Swapping side chains on a minibinder for a SnoaL-like domain protein

The target is a SnoaL-like domain protein from Microbulbifer.

Target sequence: MNKLCTFTLFLILGISVSAGAKTTSSINLESLVKAVNEAQNKAILATASINDLDKLFDMYTDNFVYVHEVYGGTYTRKELYGNAAKYITTKHYKLTEGRYKVLRILPGFGAAAVERLEVASGNIHLSVFEFEGNKVSKIIEYWE

Starting binder, 82 residues: MNRYSRLVNRLQSRMMNAMKAGDEAEMRRLLKEAKDLYDEVAAAPPDEDADPGSTGEQSAAKKTYLLWRLEMIIDSLEDALA

Here is the predicted structure of the unmutated complex.
């Protein structure tokens, strides 16, 4: 008698069967990504205020993390807020127009792949946004 | 400018990691590297390593953006080391 491992097959089949489920999260995720992008753009302008930063971070969960997968680095909500607040209060930001234009959003279950144009460089950046409810819980960057 | 764009992105990541770690020796090395890269980018023609099909105006805007980002990195490191 052998120990047949059919576990993997059932998991794959189960995932495939339920892949077509409609969710209001997918529709909401496109709107949420666009709203987050606009809030991110506003928070890094030369005219950015602490209020703009607070409005952006209200869109993140308490356990929010930011990951730059290519260069390696994981940053907590507290670390990102602290750095951004320092840049705002010391007037380090120079942009007069938004950094990113959203080109494409591919929503999934609790996540979206987001293609953005970095306007000033012309570079295309891929990010993955993960959500808990209507707030972003993680952003992962896949560009160098 | 594509190569420089990647170097600036990498420098920014290294700066954030050094600041998170409180690594002043690395921050001082990064400050020197950022100043050296600034001078290199400033001297380079805008169309060096340009994207295919980019205009001269787009290439010049990209160079200006990279110099601005390097200024921000330099200023941030100087503030952190002050």
């Amino acid at each position: 008698m052998n120990k047949l491992c059919t576990f993997t097959l059932f998991l794959i089949l189960g995932i495939s069967v339920s892949a077509g489920a409609k969710t209001t999260s997918s529709i909401n995720l496109e709107s949420l990504v666009k709203a987050v992008n606009e809030a991110q753009n506003k928070a890094i302008l030369a005219t950015a205020s602490i209020n703009d930063l607070d409005k952006l971070f209200d869109m993140y969960t308490d356990n929010f993390v930011y990951v730059h997968e290519v260069y390696g680095g994981t940053y907590t909500r507290k670390e990102l807020y602290g750095n951004a607040a320092k840049y705002i209060t010391t007037k380090h930001y120079k942009l007069t127009e938004g950094r990113y234009k959203v080109l494409r959003i591919l929503p999934g279950f609790g996540a979206a792949a987001v293609e953005r144009l970095e306007v000033a460089s012309g570079n295309i950046h891929l990010s993955v946004f993960e959500f808990e409810g209507n707030k972003v819980s993680k952003i992962i960057e896949y560009w160098e | 400018m594509n190569r420089y764009s990647r170097l600036v992105n990498r420098l920014q990541s290294r700066m954030m990691n050094a600041m998170k770690a409180g690594d002043e020796a690395e921050m001082r090395r990064l400050l020197k590297e950022a100043k050296d890269l600034y001078d290199e980018v400033a001297a380079a023609p805008p169309d060096e390593d340009a994207d295919p099909g980019s205009t001269g105006e787009q290439s010049a805007a990209k160079k200006t953006y990279l110099l601005w980002r390097l200024e921000m990195i330099i200023d941030s490191l100087e503030d952190a080391l002050a």

Binding is judged here by how favourably a model rates each interface, and the structures are modelled too; nothing is measured.

What happens when M72E and D79N are made together in the starting design, which serves as the first reference? Both positions are on the binder's helix 3. M72 lies against the target's Y93, while D79 has no steady contact with the target.

Result: The candidate falls far behind in the prediction, so the reference stays. E72 now rests on the target's H92 instead of Y93, N79 only grazes K86, and the binder's N9 loses its contact with E144. Trading an uncharged, greasy side chain for a charged one may be part of the cost, but the two swaps cannot be separated.

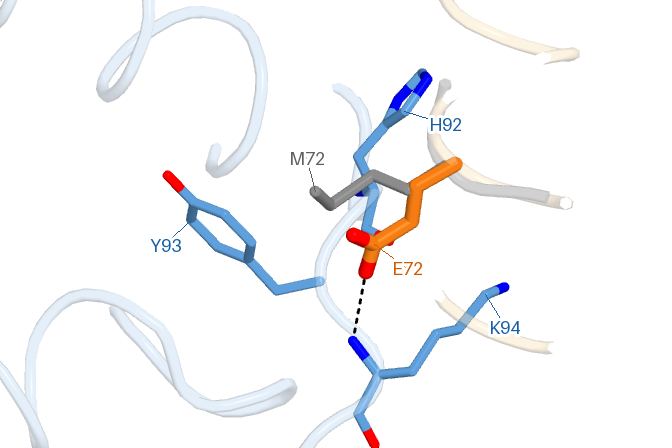
Close-up of M72E with the target's H92, Y93 and K94; the old side chain is gray, the new one orange and the target's residues blue. Only one of the repeated predictions is pictured each time, with dashes for its possible hydrogen bonds; the description keeps to bonds found in a majority of the models.

Do W68K and S76E, also on helix 3, suit the target? In the reference, W68 covers the target's Y93, K94 and L95, and S76 just brushes Y87.

Result: This pair is predicted to diminish binding, and the reference is kept. K68 keeps only a faint touch on the target's K94, though E76 now lies against Y87. Nearby, the binder's D75 gains a salt bridge with K94, but N17 loses its H-bond to the backbone of G72. Placing a lysine beside the target's lysine brings like charges together, a possible cost that this pairing cannot isolate.

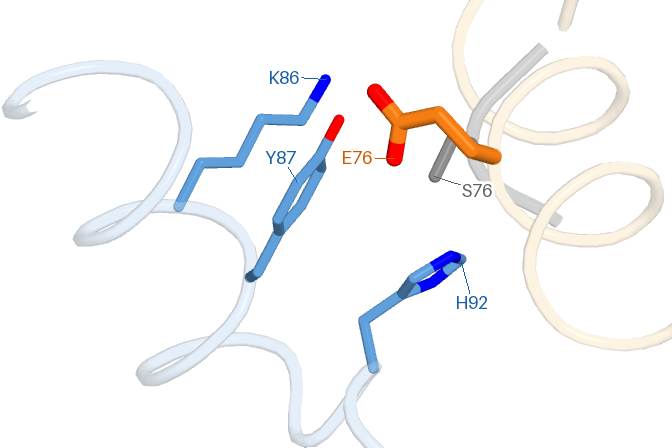
Close-up of S76E with the target's K86, Y87 and H92.

Can a large aromatic ring replace a small amide at position 17? N17, on helix 1, makes H-bonds to the target's Y75 and to the backbone of G72. The swap is N17Y.

Result: The candidate scores below the reference, which stays in place. Y17 only skims the target's Y75, both H-bonds are gone, and the binder settles differently on the target. A likely reason is size: tyrosine is much bulkier than asparagine and does not replace its H-bonds here.

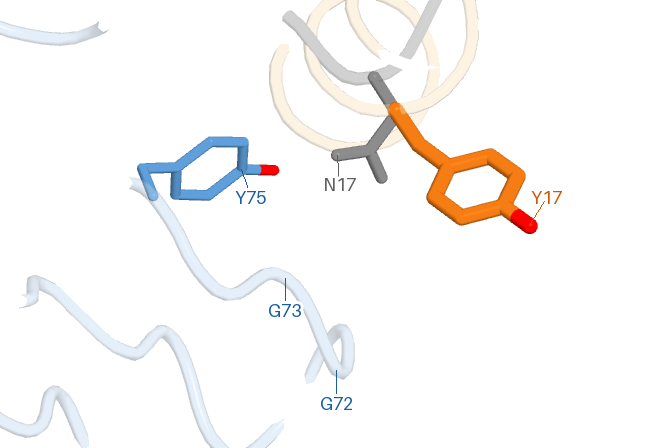
Close-up of N17Y with the target's G72, G73 and Y75.

How much does the hydroxyl of S13 matter? This helix 1 residue sits against the target's Y71, and S13A removes the hydroxyl while keeping the side chain small.

Result: The two designs come out level in the prediction, and the reference is unchanged. A13 still rests on the target's Y71. Since the modelled contact survives, the hydroxyl probably adds little here.

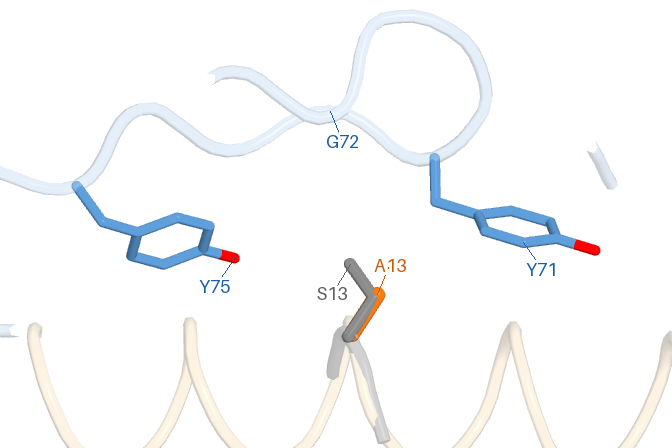
Close-up of S13A with the target's Y71, G72 and Y75.

What does the hydroxyl of Y65 contribute? Y65, on helix 3, covers the target's L95, E118, A120 and S121 and also makes an H-bond to E118. Y65F keeps the ring and drops the hydroxyl.

Result: By the model, this candidate is less likely to bind, so the reference holds. F65 covers the same four target residues, but the H-bond to E118 is lost; the binder's N17 also loses its H-bond to the backbone of G72. The ring alone seems not to be enough, plausibly because phenylalanine cannot make the H-bond that tyrosine makes.

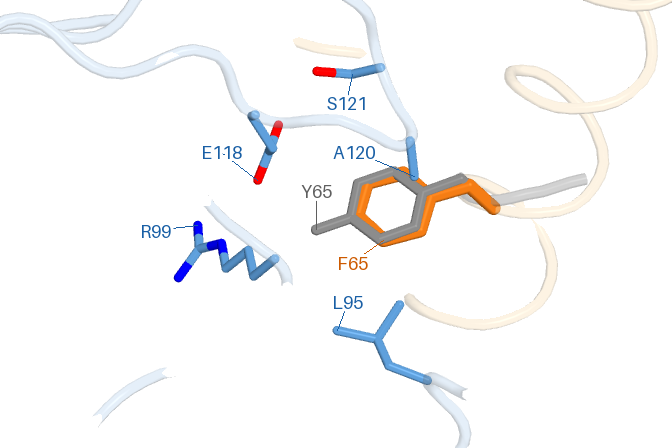
Close-up of Y65F with the target's L95, R99, E118, A120 and S121.

What if two central contacts change at once, through N9I and Y65E? N9, on helix 1, touches the target's Y71, W143 and E144. Y65, on helix 3, has the contacts with L95, E118, A120 and S121 described above, including the H-bond to E118.

Result: Predicted binding drops by a large margin, and the reference stays. The model offers no dependable placement for this candidate, so its new contacts cannot be read. One plausible problem is E65, which would set a negative charge near the target's negative E118, but N9I could be equally to blame.

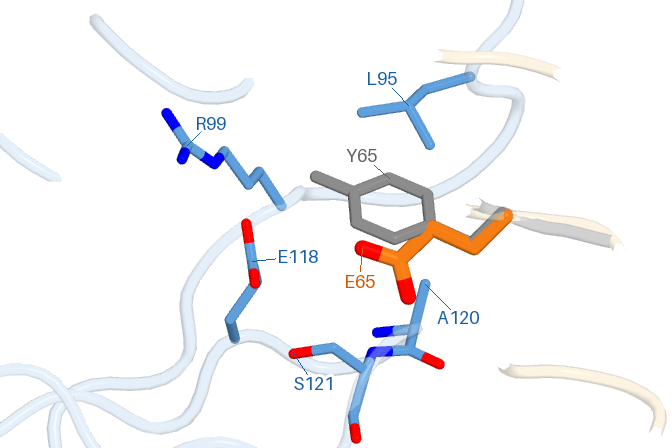
Close-up of Y65E, laid onto the earlier design's pose, with the target's L95, R99, E118, A120 and S121.

Does the sign of the charge matter at position 75? D75, on helix 3, leans on the target's H92, and D75K turns its negative charge into a positive one.

Result: The model sees no real difference, and the reference is retained. K75 still rests on the target's H92 and adds an H-bond to the backbone of T90. That extra bond may offset whatever the charge reversal costs.

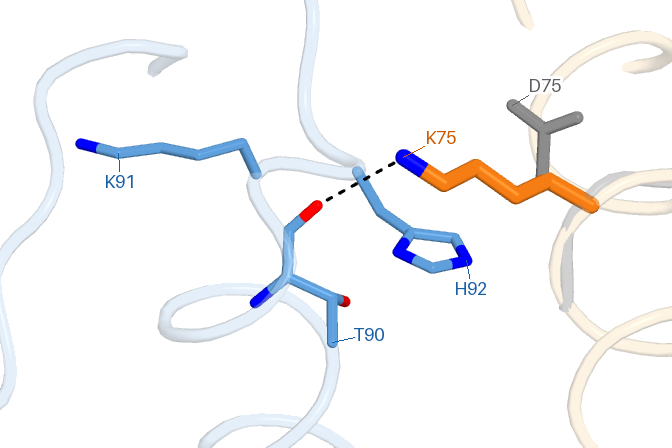
Close-up of D75K with the target's T90, K91 and H92.

Is a ring acceptable at position 9? N9 on helix 1 lies among the target's Y71, W143 and E144, and N9H replaces its amide with a larger, still polar ring.

Result: The candidate scores far below the reference, which is kept. Again the model gives no trustworthy placement, so no new contacts can be described. As this is a single swap, the drop belongs to N9H; the larger side chain may fit poorly where a compact amide sat.

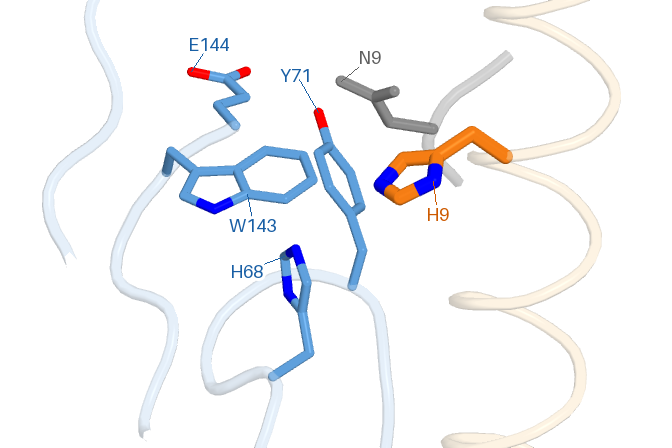
Close-up of N9H with the target's H68, Y71, W143 and E144.

How do K62Q and M72F fare together on helix 3? K62 lies on the target's S121, with H-bonds to N123 and to the backbone of S121. M72 touches Y93.

Result: The pair comes out behind in the prediction, and the reference stays. Q62 still touches the target's S121 but loses both H-bonds, while F72 spreads over Y87, H92 and Y93. The binder's N17 also loses its H-bond to the backbone of G72. More aromatic contact does not bring a better prediction here, and the contacts do not show which swap is responsible.

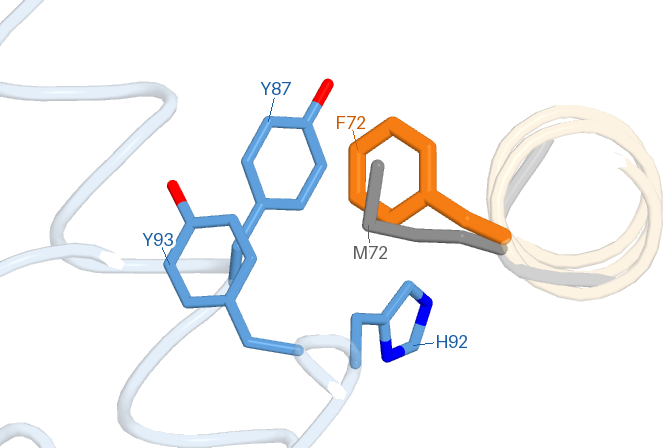
Close-up of M72F with the target's Y87, H92 and Y93.

What does S76E do by itself? S76 on helix 3 only brushes the target's Y87, and the swap gives it a longer, negatively charged side chain.

Result: The swap is predicted to diminish binding, so the reference remains. E76 forms a salt bridge with the target's K86 and rests on Y87, yet the binder's N17 loses its H-bond to the backbone of G72. The new contacts look favourable, so they do not explain the drop.

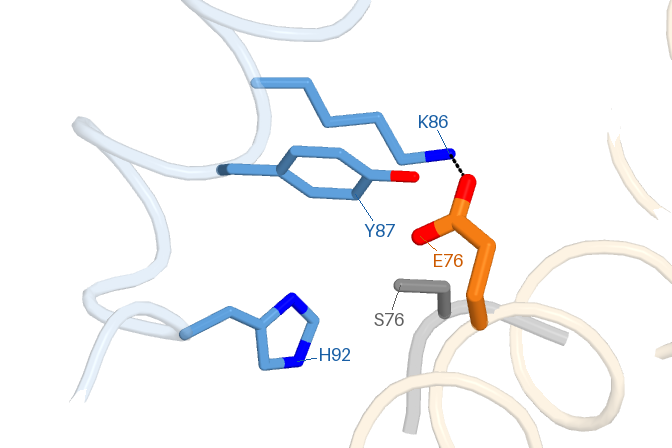
Close-up of S76E with the target's K86, Y87 and H92.

What follows from D51N and S59A? D51 is in the loop before helix 3 and has only a glancing contact with the target's S121. S59, on helix 3, has no steady contact with the target.

Result: The candidate comes out ahead in the prediction and becomes the new reference, carrying both swaps forward. N51 makes H-bonds to the target's N123 and to the backbone of S121 and G122. The binder's N2 gains an H-bond to N123, while K62 loses its bond to the backbone of S121. A neutral amide seems to suit this polar patch, though S59A came along and its share is unknown.

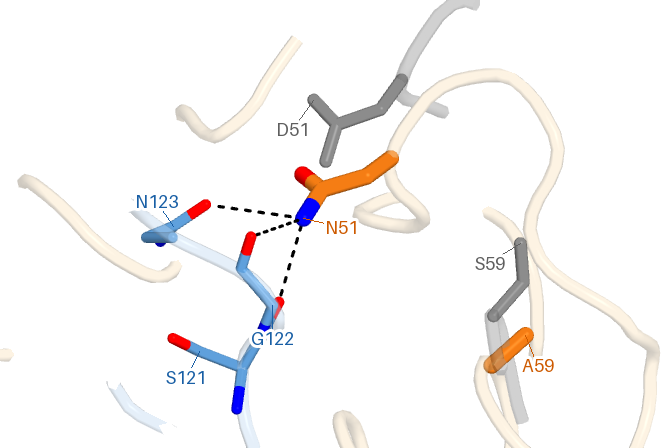
Close-up of D51N and S59A with the target's S121, G122 and N123.

How do M16I and M72E behave in the new reference? M16, on helix 1, rests on the target's Y75. M72, on helix 3, now covers Y87, H92 and Y93.

Result: This candidate is less likely to bind, by the model, and the reference is kept. I16 still meets the target's Y75. E72 reaches Y93 and K94, with an H-bond to the backbone of K94, and the binder's D75 trades an H-bond to H92 for a salt bridge with K94. The whole pose shifts, and these contacts do not account for the loss.

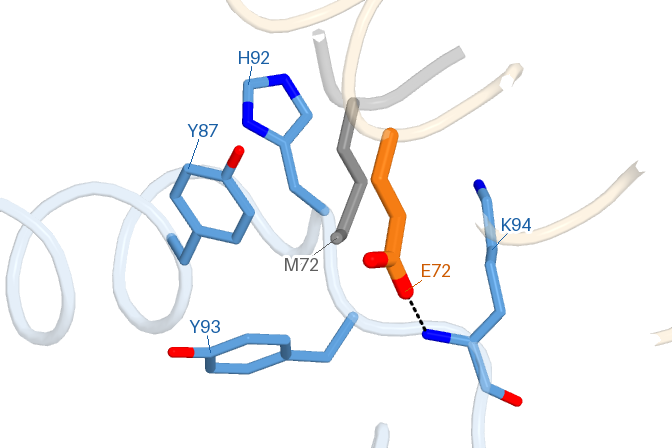
Close-up of M72E with the target's Y87, H92, Y93 and K94.

Can position 72 be polar without being charged? M72Q replaces the methionine that covers the target's Y87, H92 and Y93 with a neutral side chain of similar length.

Result: Predicted binding is about the same, and the reference stays. Q72 touches the target's H92, Y93 and K94 and makes an H-bond to the backbone of K94. The binder's D79 gains an H-bond to H92 as D75 loses one. The similar length may let glutamine keep enough contact to stand in for methionine.

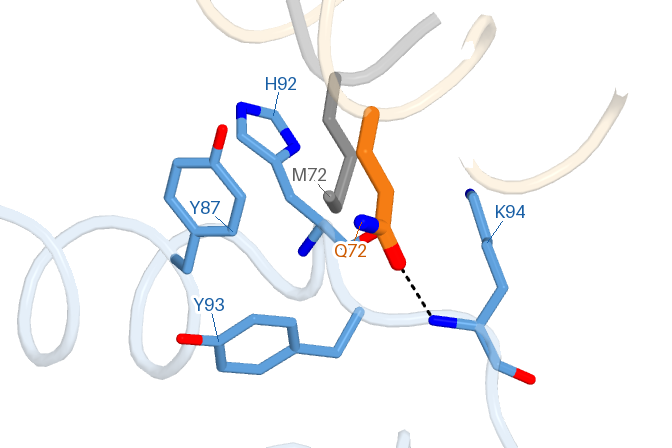
Close-up of M72Q with the target's Y87, H92, Y93 and K94.

Is the large ring of W68 needed? In the reference this helix 3 residue covers the target's K94 and L95, and W68T leaves a much smaller side chain.

Result: The candidate scores above the reference and replaces it, so T68 is carried forward. T68 touches only the target's K94, but the binder's E71 and M72 now rest on K94 as well, and K20 meets Y75. The smaller residue may leave room for its neighbours to approach K94.

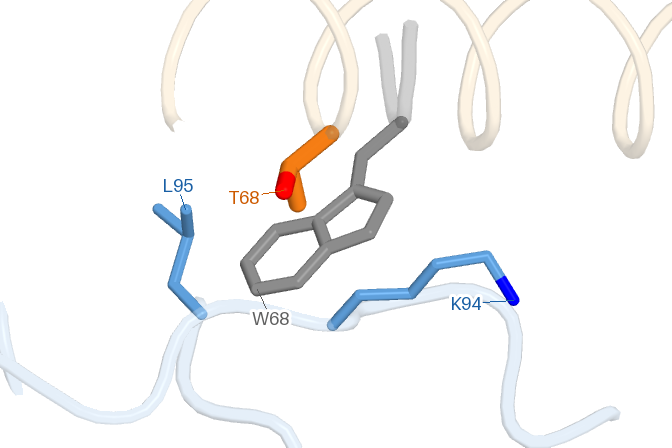
Close-up of W68T with the target's K94 and L95.

Will lysine do the job of arginine at position 69? R69, on helix 3, has a salt bridge with the target's E118, although it also sits near the like-charged R99. R69K is paired with Y4F, on helix 1, where Y4 has no steady contact with the target.

Result: The pair scores below the reference, which holds. K69 keeps the salt bridge with the target's E118 and the closeness to R99, and F4 still touches nothing steadily. The binder's Y65 loses an H-bond to R99, which may contribute, but the effects of the two swaps remain entangled.

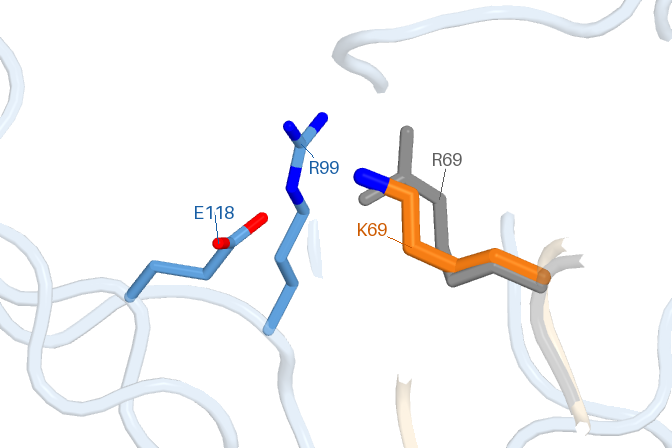
Close-up of R69K with the target's R99 and E118.

What do N9Y and N51S do together? N9 on helix 1 touches the target's Y71, W143 and E144 and makes an H-bond to the backbone of E144. N51, in the loop, has its H-bonds to N123 and to the backbone of S121 and G122.

Result: Binding is predicted to diminish, and the reference stays. Y9 keeps the target's Y71 and W143 and finds an H-bond to E118, but leaves E144. S51 merely grazes N123, and the binder's S13 and N17 lose H-bonds to the backbone of G72. Serine's shorter side chain probably cannot replace N51's bonds, though N9Y may also cost something.

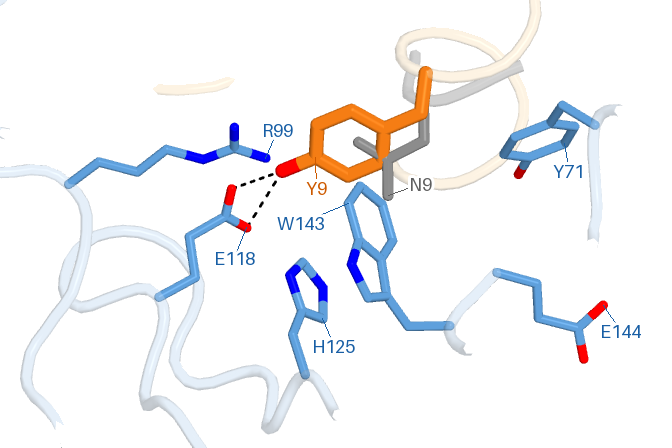
Close-up of N9Y with the target's Y71, R99, E118, H125, W143 and E144.

Are R6M and K62R an acceptable pair? R6, on helix 1, rests on the target's E144, and its backbone makes an H-bond to Y71. K62, on helix 3, lies against S121.

Result: The candidate comes out behind, by the model's reckoning, and the reference is kept. M6 retains both of its target contacts, and R62 adds H-bonds to N123 and to the backbone of S121. The binder's N2 loses its H-bond to N123. R6M removes a positive charge beside the target's negative E144, a possible cost, but the pair does not isolate it.

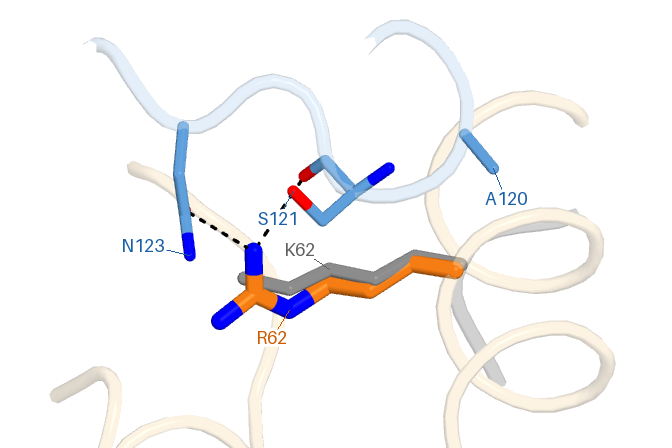
Close-up of K62R with the target's A120, S121 and N123.

Does the length of the acid at position 71 matter? E71 on helix 3 lies on the target's K94, and E71D shortens the side chain while keeping its negative charge.

Result: The prediction barely distinguishes the two, and the reference remains. D71 still rests on the target's K94, although the binder's S13 loses its H-bond to the backbone of G72. Keeping the charge near K94 may be what makes the shorter acid acceptable.

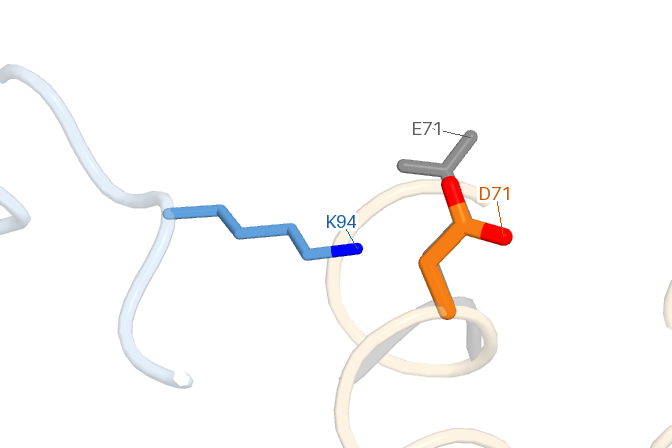
Close-up of E71D with the target's K94.

How do R69K and M72V perform together on helix 3? R69 has its salt bridge with the target's E118, and M72 now covers Y93, K94 and L95.

Result: The candidate falls far below the reference in the prediction, and the reference stands. K69 loses the salt bridge with the target's E118, and V72 touches Y87 and H92 instead. The binder's D75 also loses a salt bridge with K94, while R6 gains one with E144. Valine's shorter side chain may cover less of this surface, but the two swaps share the loss.

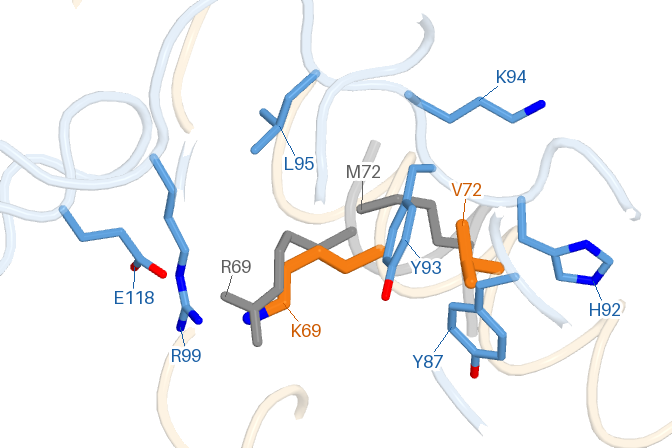
Close-up of M72V and R69K with the target's Y87, H92, Y93, K94, L95, R99 and E118.

The overall best is therefore the starting design with D51N, S59A and W68T, and it is predicted to bind far better than the start.

Final binder: MNRYSRLVNRLQSRMMNAMKAGDEAEMRRLLKEAKDLYDEVAAAPPDEDANPGSTGEQAAAKKTYLLTRLEMIIDSLEDALA

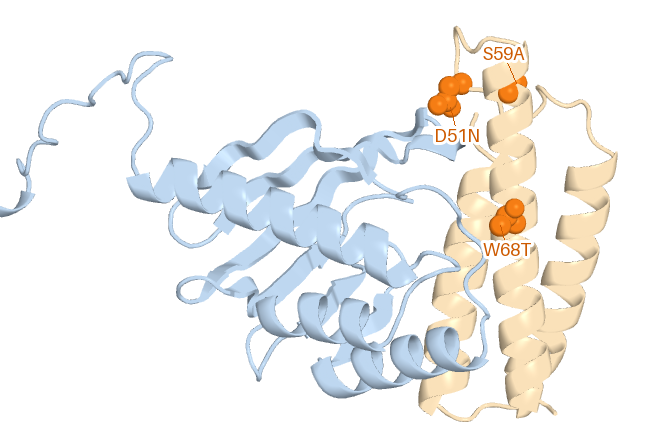
The whole final complex, with the target in pale blue, the binder in pale orange and the side chains that differ from the start as orange spheres.

What the predictions favor is a binder that meets this target with compact polar groups on helix 1 and a mixed surface on helix 3. On helix 1, keep asparagine at positions 9 and 17. N9H and N17Y each lower the prediction alone, and the other swaps at position 9 also fare badly, though always in company. Position 13 needs only a small residue.

In the loop, N51 suits the polar stretch S121 to N123 of the target; its gain arrived with S59A, so some doubt remains. On helix 3, Y65 should keep both ring and hydroxyl, since Y65F alone costs predicted binding. Position 68 favors a small threonine over tryptophan. Position 72 accepts methionine or glutamine, while glutamate, phenylalanine and valine appear only in losing pairs. An acid of either length serves at position 71, beside the target's K94, and position 75 tolerated a charge reversal in the starting design.

Avoid bulk at position 17 and glutamate at position 76, even though the latter gains a modelled salt bridge. Be cautious about changing R6, K62 or R69, whose swaps lost only in combination. Above all, a new contact in the model is no guarantee of a better prediction.